Mutations in a nanobody against a HEAT repeat domain-containing protein

The target's only tryptophan sits in a helix, at a site made of helical surfaces and neighbouring loops that mix aromatic, polar and charged side chains. The target is a HEAT repeat domain-containing protein from a Cloacimonadota bacterium, possibly one domain of it, and the binder is a 122-residue nanobody (VHH). All structures and binding effects described here are computed, not measured.

Target sequence: MKKDIKEEFIHLSLRYIDGIKNGPLSRSNAACKKLRQICKVKCESDDKGHKFFSELIAHDEPAVRLWAATFLYLSDPIAATAEFQALEKLRVSHVSAFAFGSLLDIKNGNYKIIFD

Starting nanobody: QVQLQESGGGLVQAGGSLRLSCAASGRTGSIYEIGWFRQAPGKEREFVAAVESRFGDTYNADSVKGRFTISRDNAKNTVSLQMNSLKPEDTAVYYCAALVPGGRMGEQYDYWGQGTQVTVSS

Predicted complex (target, then binder):
């Protein structure tokens, strides 16, 4: 189950970006909802998901890294910010836009993690 | 505090062309990406094309590559979709949508227009 949850996170992250790029949008929304449920559970754990998200931030796929960095911010804001900077520079559709937006929110003191 | 208004929909014969426009107003400086989506009767809403605001990179769904071109006029806060070689299967309501920072990670686009009907007759 724990090994399955990491693989599920990766799969859902890829379904998310595939739905954005190729449709239907409802597929991305469904993947997003499941991702938030996983991330909420991990962020409620003793290490606030630090171990889980730190491992995923090293993944090759930009969408996986974006999802991991978004929630890693709770436990390791420095590492999450560095990853957003790397993702912004990749110029990958949607992913780089979200990363840039997250960086602006961090700079302005408005960054917050949304679990619902 | 972003409003989006589509225009340019209508009836066109197969093989014809149509140009849709999306006018953005309000806090438009916060928009990082504007895209077009469409919904045909009985089908789910699907991605068509998008343009990101910093570098002007464009992205197209495979179903419209080579036929549709998205472009942005930064000075006028408008995004256009040039649709060429139209087919009856392109018949749909076309929606403009905008992505802004501070939104809910995972919900695709934060603001949507009301849609414009495109009908392609055979």
């Amino acid at each position: 189950m724990k090994k399955d949850i990491k693989e599920e996170f990766i799969h859902l992250s890829l379904r998310y970006i595939d739905g954005i790029k190729n449709g239907p949008l409802s597929r991305s929304n469904a993947a997003c909802k499941k991702l938030r449920q996983i991330c909420k559970v991990k962020c409620e754990s003793d290490d606030k998901g630090h171990k889980f998200f730190s491992e995923l931030i090293a993944h090759d796929e930009p969408a996986v890294r974006l999802w991991a960095a978004t929630f890693l911010y709770l436990s390791d804001p420095i590492a999450a910010t560095a990853e957003f900077q790397a993702l912004e520079k990749l110029r990958v559709s949607h992913v780089s836009a979200f990363a840039f937006g997250s960086l602006l929110d961090i700079k302005n003191g408005n960054y917050k993690i949304i679990f619902d | 505090q972003v409003q989006l208004q589509e225009s340019g929909g209508g009836l066109v014969q197969a093989g014809g062309s149509l140009r849709l426009s999306c006018a953005a107003s309000g806090r438009t400086g916060s928009i990082y990406e504007i895209g077009w989506f469409r919904q045909a009767p009985g089908k789910e809403r699907e991605f068509v094309a998008a343009v990101e605001s910093r570098f002007g990179d464009t992205y197209n769904a495979d179903s419209v590559k080579g036929r549709f071109t998205i472009s942005r006029d930064n000075a006028k806060n408008t995004v256009s979709l040039q649709m060429n070689s139209l087919k009856p299967e392109d018949t749909a309501v076309y929606y403009c949508a905008a992505l802004v920072p501070g939104g809910r990670m995972g919900e695709q686009y934060d603001y949507w227009g009301q849609g414009t009907q495109v009908t392609v007759s055979s």

Residues are numbered sequentially along each chain, without an antibody numbering scheme. Mutations are always in the nanobody. Each candidate is built on and compared with the parent sequence, meaning the best design so far. The first parent is the starting nanobody, which has no reliably modelled position on the target.

(1) Y59W/R104G leaves predicted binding about the same. The mutations enlarge an aromatic side chain in CDR2 and remove a positive one from CDR3. The nanobody still finds no dependable binding position, so there are no contacts to interpret, and neither mutation is kept.

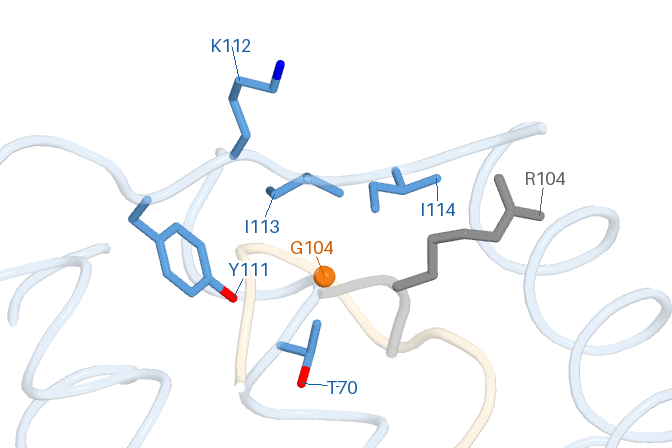
R104G near target Thr70, Tyr111 and Ile114, with the old binder laid onto the new pose; in close-ups the old side chain is gray, the new one orange and target residues blue. Throughout, dashed lines are the polar contacts of just the one model drawn; a bond that most other predictions lack is treated as absent in the text.

(2) L99R/P101I, both in CDR3, is predicted to bind far better. A defined complex appears, in which Arg99 hydrogen-bonds to target Tyr16 and Ile101 rests against target Leu104. Isoleucine offers a nonpolar partner for that helical leucine, and removing proline may free the loop to adopt a suitable shape. The two contributions cannot be separated, and both mutations enter the parent sequence.

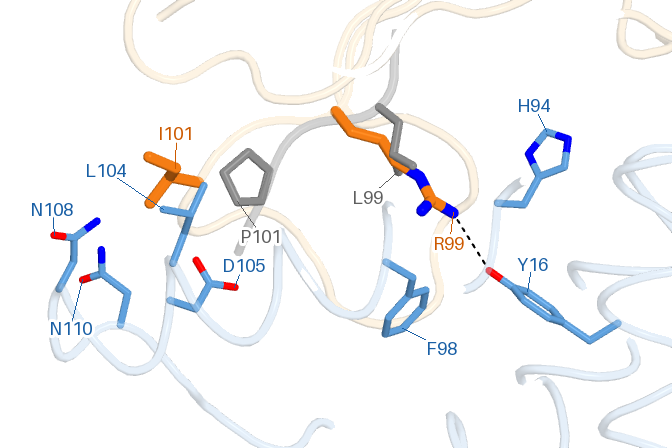
L99R and P101I with target Tyr16, Phe98, Leu104 and Asn108.

(3) With I34M/M105N, computed binding goes up sharply. Position 34 in CDR1 has no consistent target contact before or after. In CDR3, Met105 lies against target Thr70 and Phe98, whereas Asn105 joins a polar network. Its backbone hydrogen-bonds to the backbone of target Ser102 and the side chains of Ser102 and Asp105, while its side chain bonds to the target's Lys112 backbone and lies against Tyr111. Nanobody Glu107 gains a backbone hydrogen bond to target Tyr16, which Arg99 releases, and contact with Phe98. The network is a plausible source of the gain, although Met34 could act indirectly. Both mutations are carried forward.

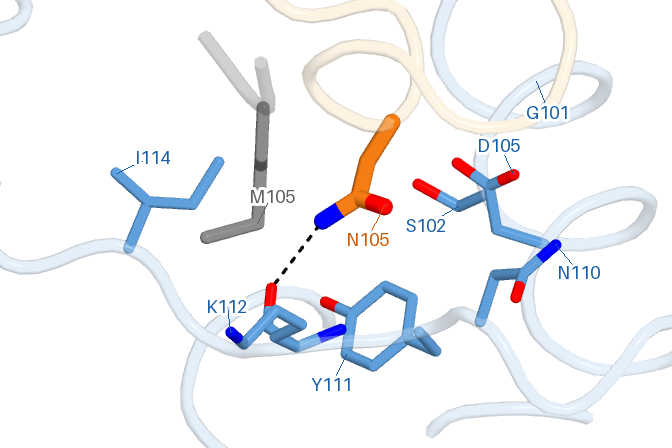
M105N with target Ser102, Asp105, Tyr111 and Lys112, the old binder laid onto the new pose.

(4) Q108F ranks lower than the parent sequence. Gln108 in CDR3 hydrogen-bonds to target Asn29. The phenylalanine instead touches target Tyr16, Ile20, Leu25, Ser28, Asn29 and Cys32, and nanobody Arg99 gains contact with target Ala97. The broader contact apparently does not make up for the lost hydrogen bond, and glutamine stays.

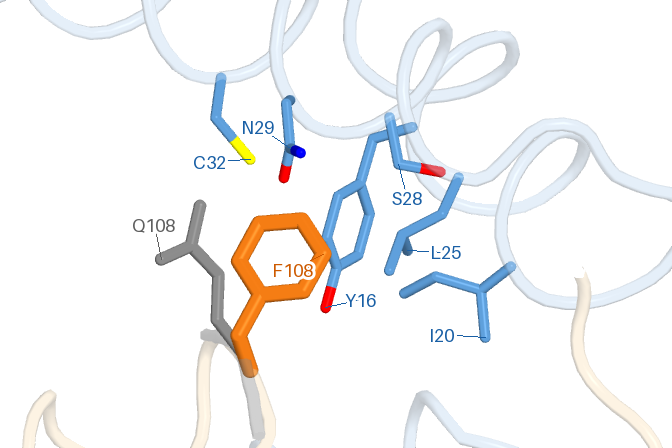
Q108F with target Tyr16, Ile20, Leu25, Asn29 and Cys32.

(5) Y32K/I101A is predicted to bind much more weakly. In the parent sequence, Tyr32 of CDR1 covers target Phe100, Gly101 and Leu104, and Ile101 of CDR3 meets target Leu104 and Asn108. With a charged lysine and a small alanine in their places, the complex is no longer reliably modelled. This largely nonpolar helix face probably needs bulky cover, though either mutation could be responsible. Both are dropped.

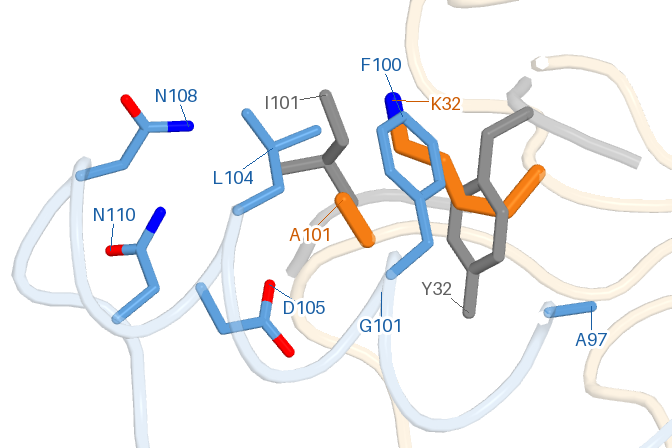
Y32K and I101A with target Phe100, Gly101, Leu104 and Asn108.

(6) R104K is expected to help binding. Arg104 in CDR3 touches target Ile114 and forms a salt bridge with Asp116, but also lies close to the positive target Arg36. Lys104 keeps only the Ile114 contact. Meanwhile, nanobody Gln108 gains a hydrogen bond to target Arg36 and contact with Cys32, and framework Arg45 settles against target Leu25. Although lysine is also positive, it is no longer close to Arg36, so relief of repulsion may outweigh the lost salt bridge. This candidate becomes the parent sequence.

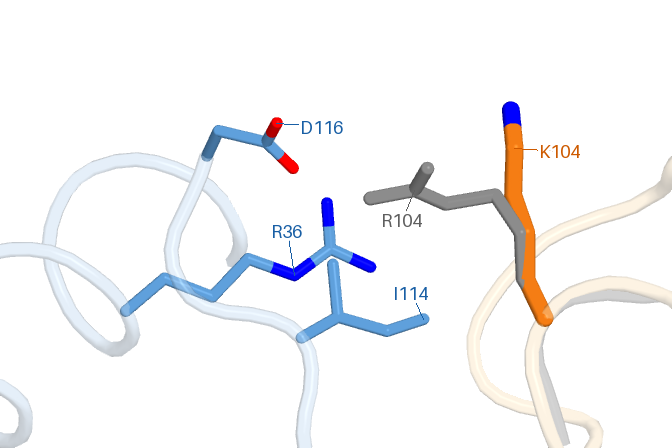
R104K with target Arg36, Ile114 and Asp116.

(7) Q108F, now on the parent containing Lys104, ranks far lower. Gln108 here hydrogen-bonds to both target Asn29 and Arg36 and touches Cys32, while the phenylalanine meets only Ile20 and Leu25. Nanobody Asn105 also loses its bonds to target Ser102, and Ile101 leaves target Asn108. The glutamine seems to help hold the rest of CDR3 in place, and it is retained.

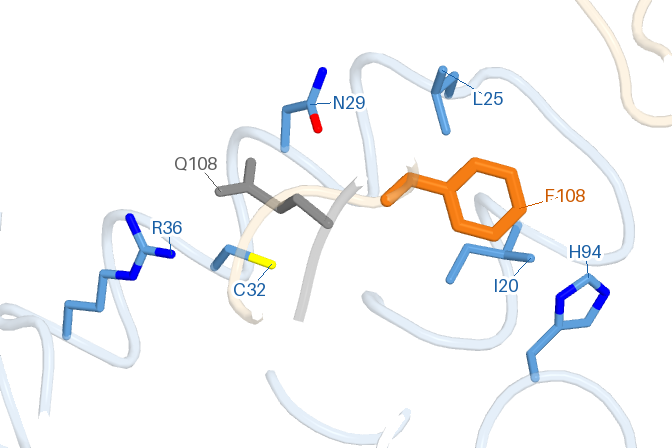
Q108F with target Ile20, Leu25, Asn29 and Arg36.

(8) Computed binding falls steeply with G29S/Q108F. Position 29 in CDR1 makes no lasting target contact as either residue. Phe108 lies against target Asn29 and Cys32 but cannot reproduce the glutamine's hydrogen bonds. Nanobody Arg99 gains a bond to target His94, yet Arg45 and Asn105 lose their backbone pairings with target Leu25 and Ser102. The result resembles Q108F alone, and neither mutation is kept.

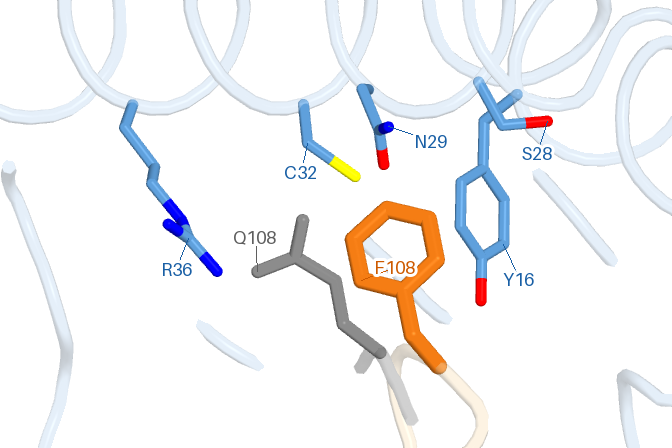
Q108F with target Asn29, Cys32 and Arg36.

(9) R54T/R99F is predicted to bind far worse. Arg54 in CDR2 forms a salt bridge with target Glu88 and lies against Phe100, whereas Arg99 only grazes target Ile20, His94, Ala97 and Phe98. The candidate has no dependable placement and is set aside. Threonine lacks the charge and reach of Arg54, a likely cost, but the new ring at position 99 may also interfere.

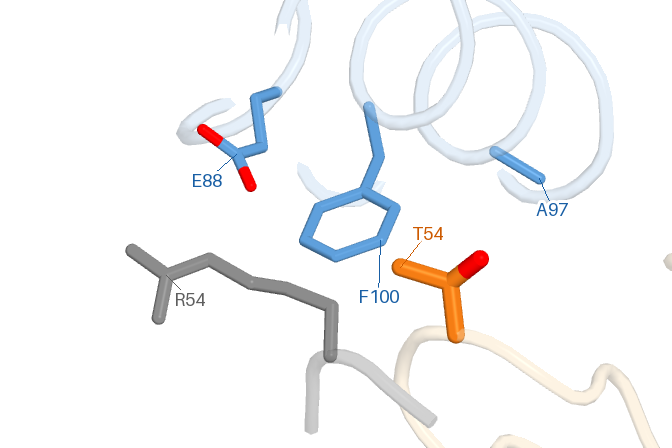
R54T with target Glu88, Ala97 and Phe100.

(10) R54E/N105S is expected to hurt binding severely. Glutamate puts a negative charge where Arg54 pairs with target Glu88, and serine shortens the side chain that reaches the target's Lys112 backbone. No well-defined complex remains. Either change could account for this, and the parent sequence stands.

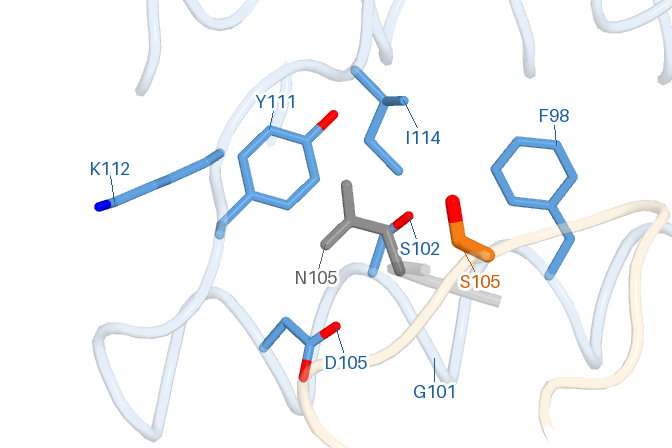
N105S with target Ser102, Asp105, Tyr111 and Lys112, the variant laid onto the earlier design's pose.

(11) E33V/Q108F is predicted to bind more weakly. Position 33 in CDR1 only brushes target Ala97 as either residue. The nanobody shifts, and Phe108 trades the glutamine's hydrogen bonds for contact with target Ile20, His94 and Phe98. Nanobody Tyr32 gains target Ala97 but loses Leu104, while Phe47 reaches target Lys21 and the Asn105 backbone bonds to target Arg36. These new contacts may explain why the loss is milder than with Q108F alone on this parent, but the candidate is not kept.

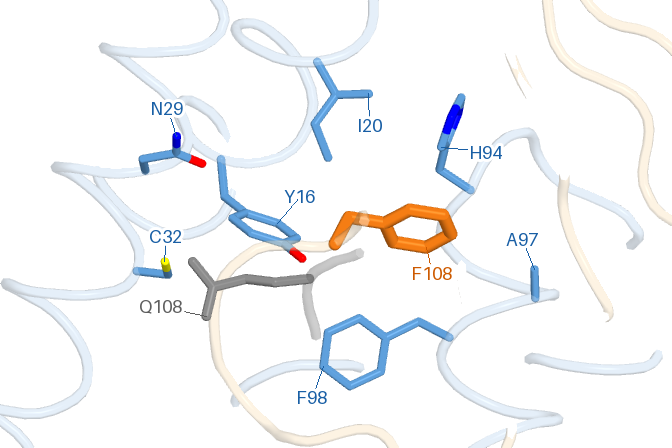
Q108F with target Ile20, Asn29, His94 and Phe98.

(12) S53L/R54H, both in CDR2, ranks much lower. Ser53 lightly touches target Phe100, while Leu53 finds no consistent partner. His54 stays against Phe100 but loses the salt bridge to target Glu88, as might be expected of a shorter, mostly neutral side chain. Nanobody Phe47 gains target Ile20, but Arg45, Ile101 and Asn105 each lose a contact. Both mutations are discarded.

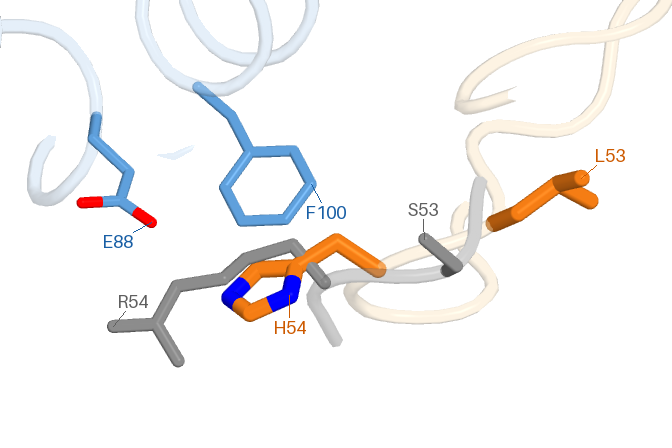
S53L and R54H with target Glu88 and Phe100.

(13) For R54S/N105M, computed binding drops a long way. Serine cannot supply the charge that pairs with target Glu88, and methionine cannot donate the asparagine's hydrogen bond to the target's Lys112 backbone. The model no longer places the nanobody reliably, so the two effects cannot be told apart. The parent sequence is unchanged.

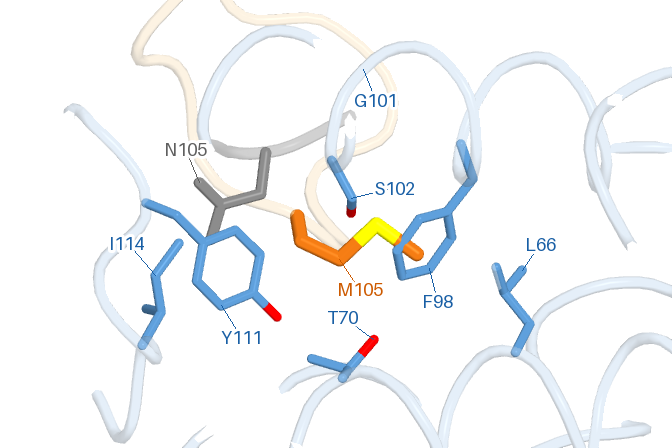
N105M with target Thr70, Phe98, Ser102 and Tyr111, the variant laid onto the earlier design's pose.

(14) E33F alone is predicted to bind far worse. Glu33 makes only glancing contact with target Ala97, yet with phenylalanine there the complex loses its defined arrangement. The contacts do not explain this. Since a candidate with valine here still docks, the ring may be too bulky for the space. Glutamate stays.

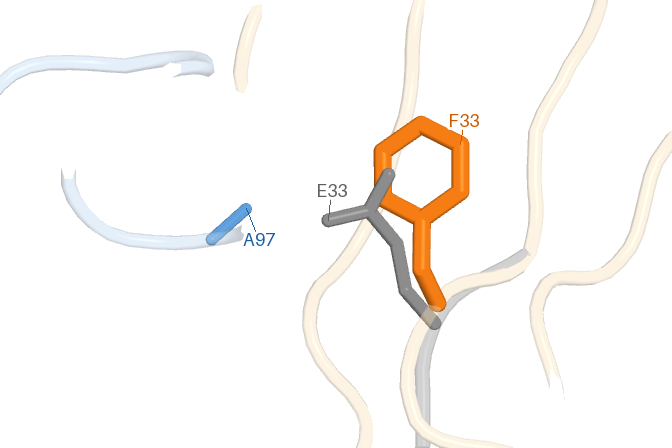
E33F with target Ala97, the variant laid onto the earlier design's pose.

(15) N105S on its own ranks far below the parent sequence. Ser105 holds none of the asparagine's contacts with target Ser102, Asp105, Tyr111 and Lys112, even those made through the backbone. Nanobody Arg45, Ile101 and Gln108 also lose their packing against target Leu25, Asn108 and Cys32, respectively. This isolates the importance of Asn105, whose side chain probably positions the loop for its backbone hydrogen bonds. The mutation is rejected.

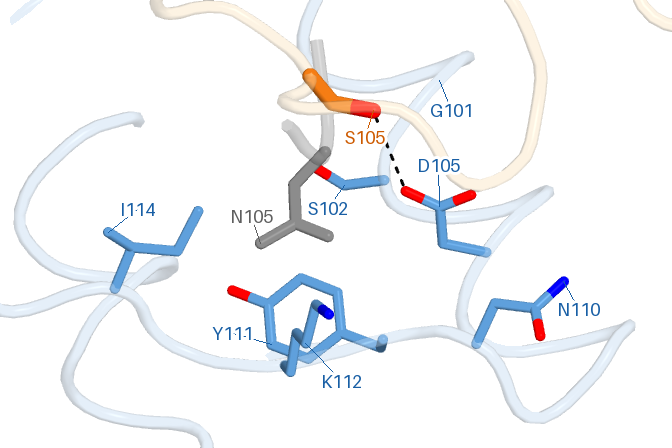
N105S with target Ser102, Asp105, Tyr111 and Lys112.

(16) Y32N/E107Y is expected to hurt binding greatly. Asn32 bonds to the target's Ala97 backbone but gives up the tyrosine's cover of Phe100, Gly101 and Leu104. Tyr107 in CDR3 keeps the glutamate's contacts with target Tyr16, Trp67 and Phe98, and adds Cys32, Thr70, Phe71 and Ile114, including a bond to the Ile114 backbone. However, the salt bridge to target Arg36 disappears, as does the backbone pairing of nanobody Asn105 with target Ser102. The added contacts apparently cannot offset these combined losses, and neither mutation is kept.

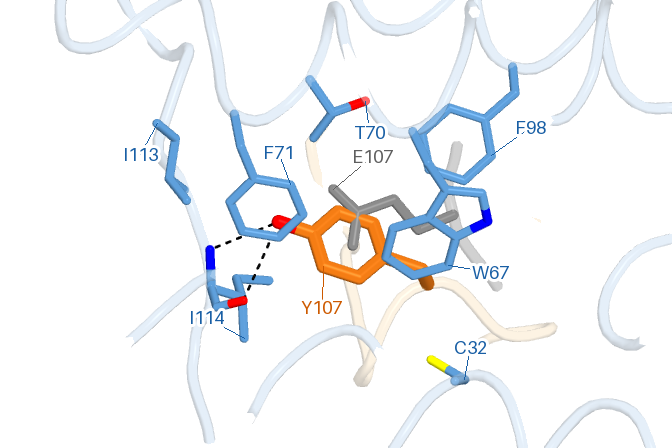
E107Y with target Cys32, Trp67, Thr70, Phe71, Phe98 and Ile114.

(17) R54H/Q108F is predicted to bind much more weakly. His54 still touches target Glu88 and Phe100, with a hydrogen bond to Glu88 replacing the salt bridge. Phe108 meets only target Leu25, abandoning Asn29, Cys32 and Arg36, and nanobody Arg45 and Ile101 lose packing contacts. Because Q108F alone is already very costly, the histidine's share is unclear. Both mutations are dropped.

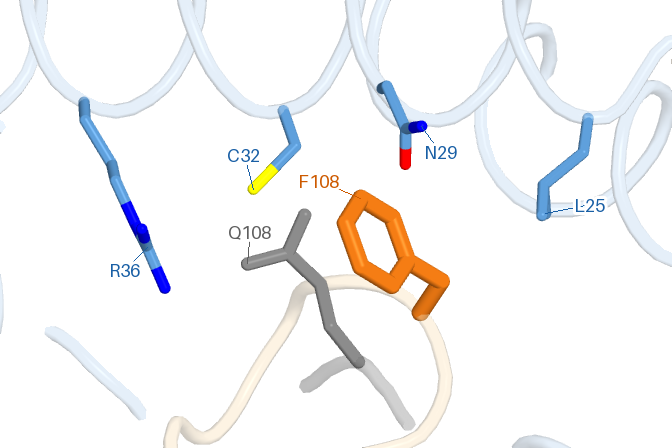
Q108F with target Leu25, Asn29, Cys32 and Arg36.

The best design is candidate 6, which carries I34M/L99R/P101I/R104K/M105N. It is predicted to bind far better than the starting nanobody, and its interface is modelled with confidence.

Final nanobody: QVQLQESGGGLVQAGGSLRLSCAASGRTGSIYEMGWFRQAPGKEREFVAAVESRFGDTYNADSVKGRFTISRDNAKNTVSLQMNSLKPEDTAVYYCAARVIGGKNGEQYDYWGQGTQVTVSS

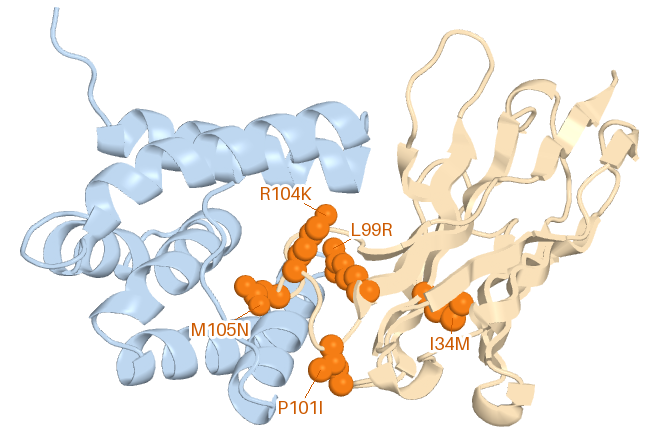
The whole final complex, with the target pale blue, the nanobody pale orange and the side chains that differ from the start as orange spheres.

The predictions favor a CDR3 that meets this target's polar groups precisely. Single mutations support asparagine at position 105, beside target Ser102, Asp105 and Lys112, and glutamine at 108, facing target Asn29 and Arg36. They also favor lysine over arginine at 104, probably because it keeps clear of Arg36.

Paired mutations give less direct support for a long, positive Arg54 opposite target Glu88, a negative Glu107 opposite target Arg36, and bulky Tyr32 and Ile101 over the helix bearing target Leu104. In the model, nanobody Phe55 and Asp57 also engage target Arg91, while framework Phe37, Arg45 and Trp112 surround target Leu25, though none of these is varied. The predictions argue against phenylalanine at 33 or 108, against serine at 105, and against trading hydrogen bonds or salt bridges for a larger area of aromatic contact.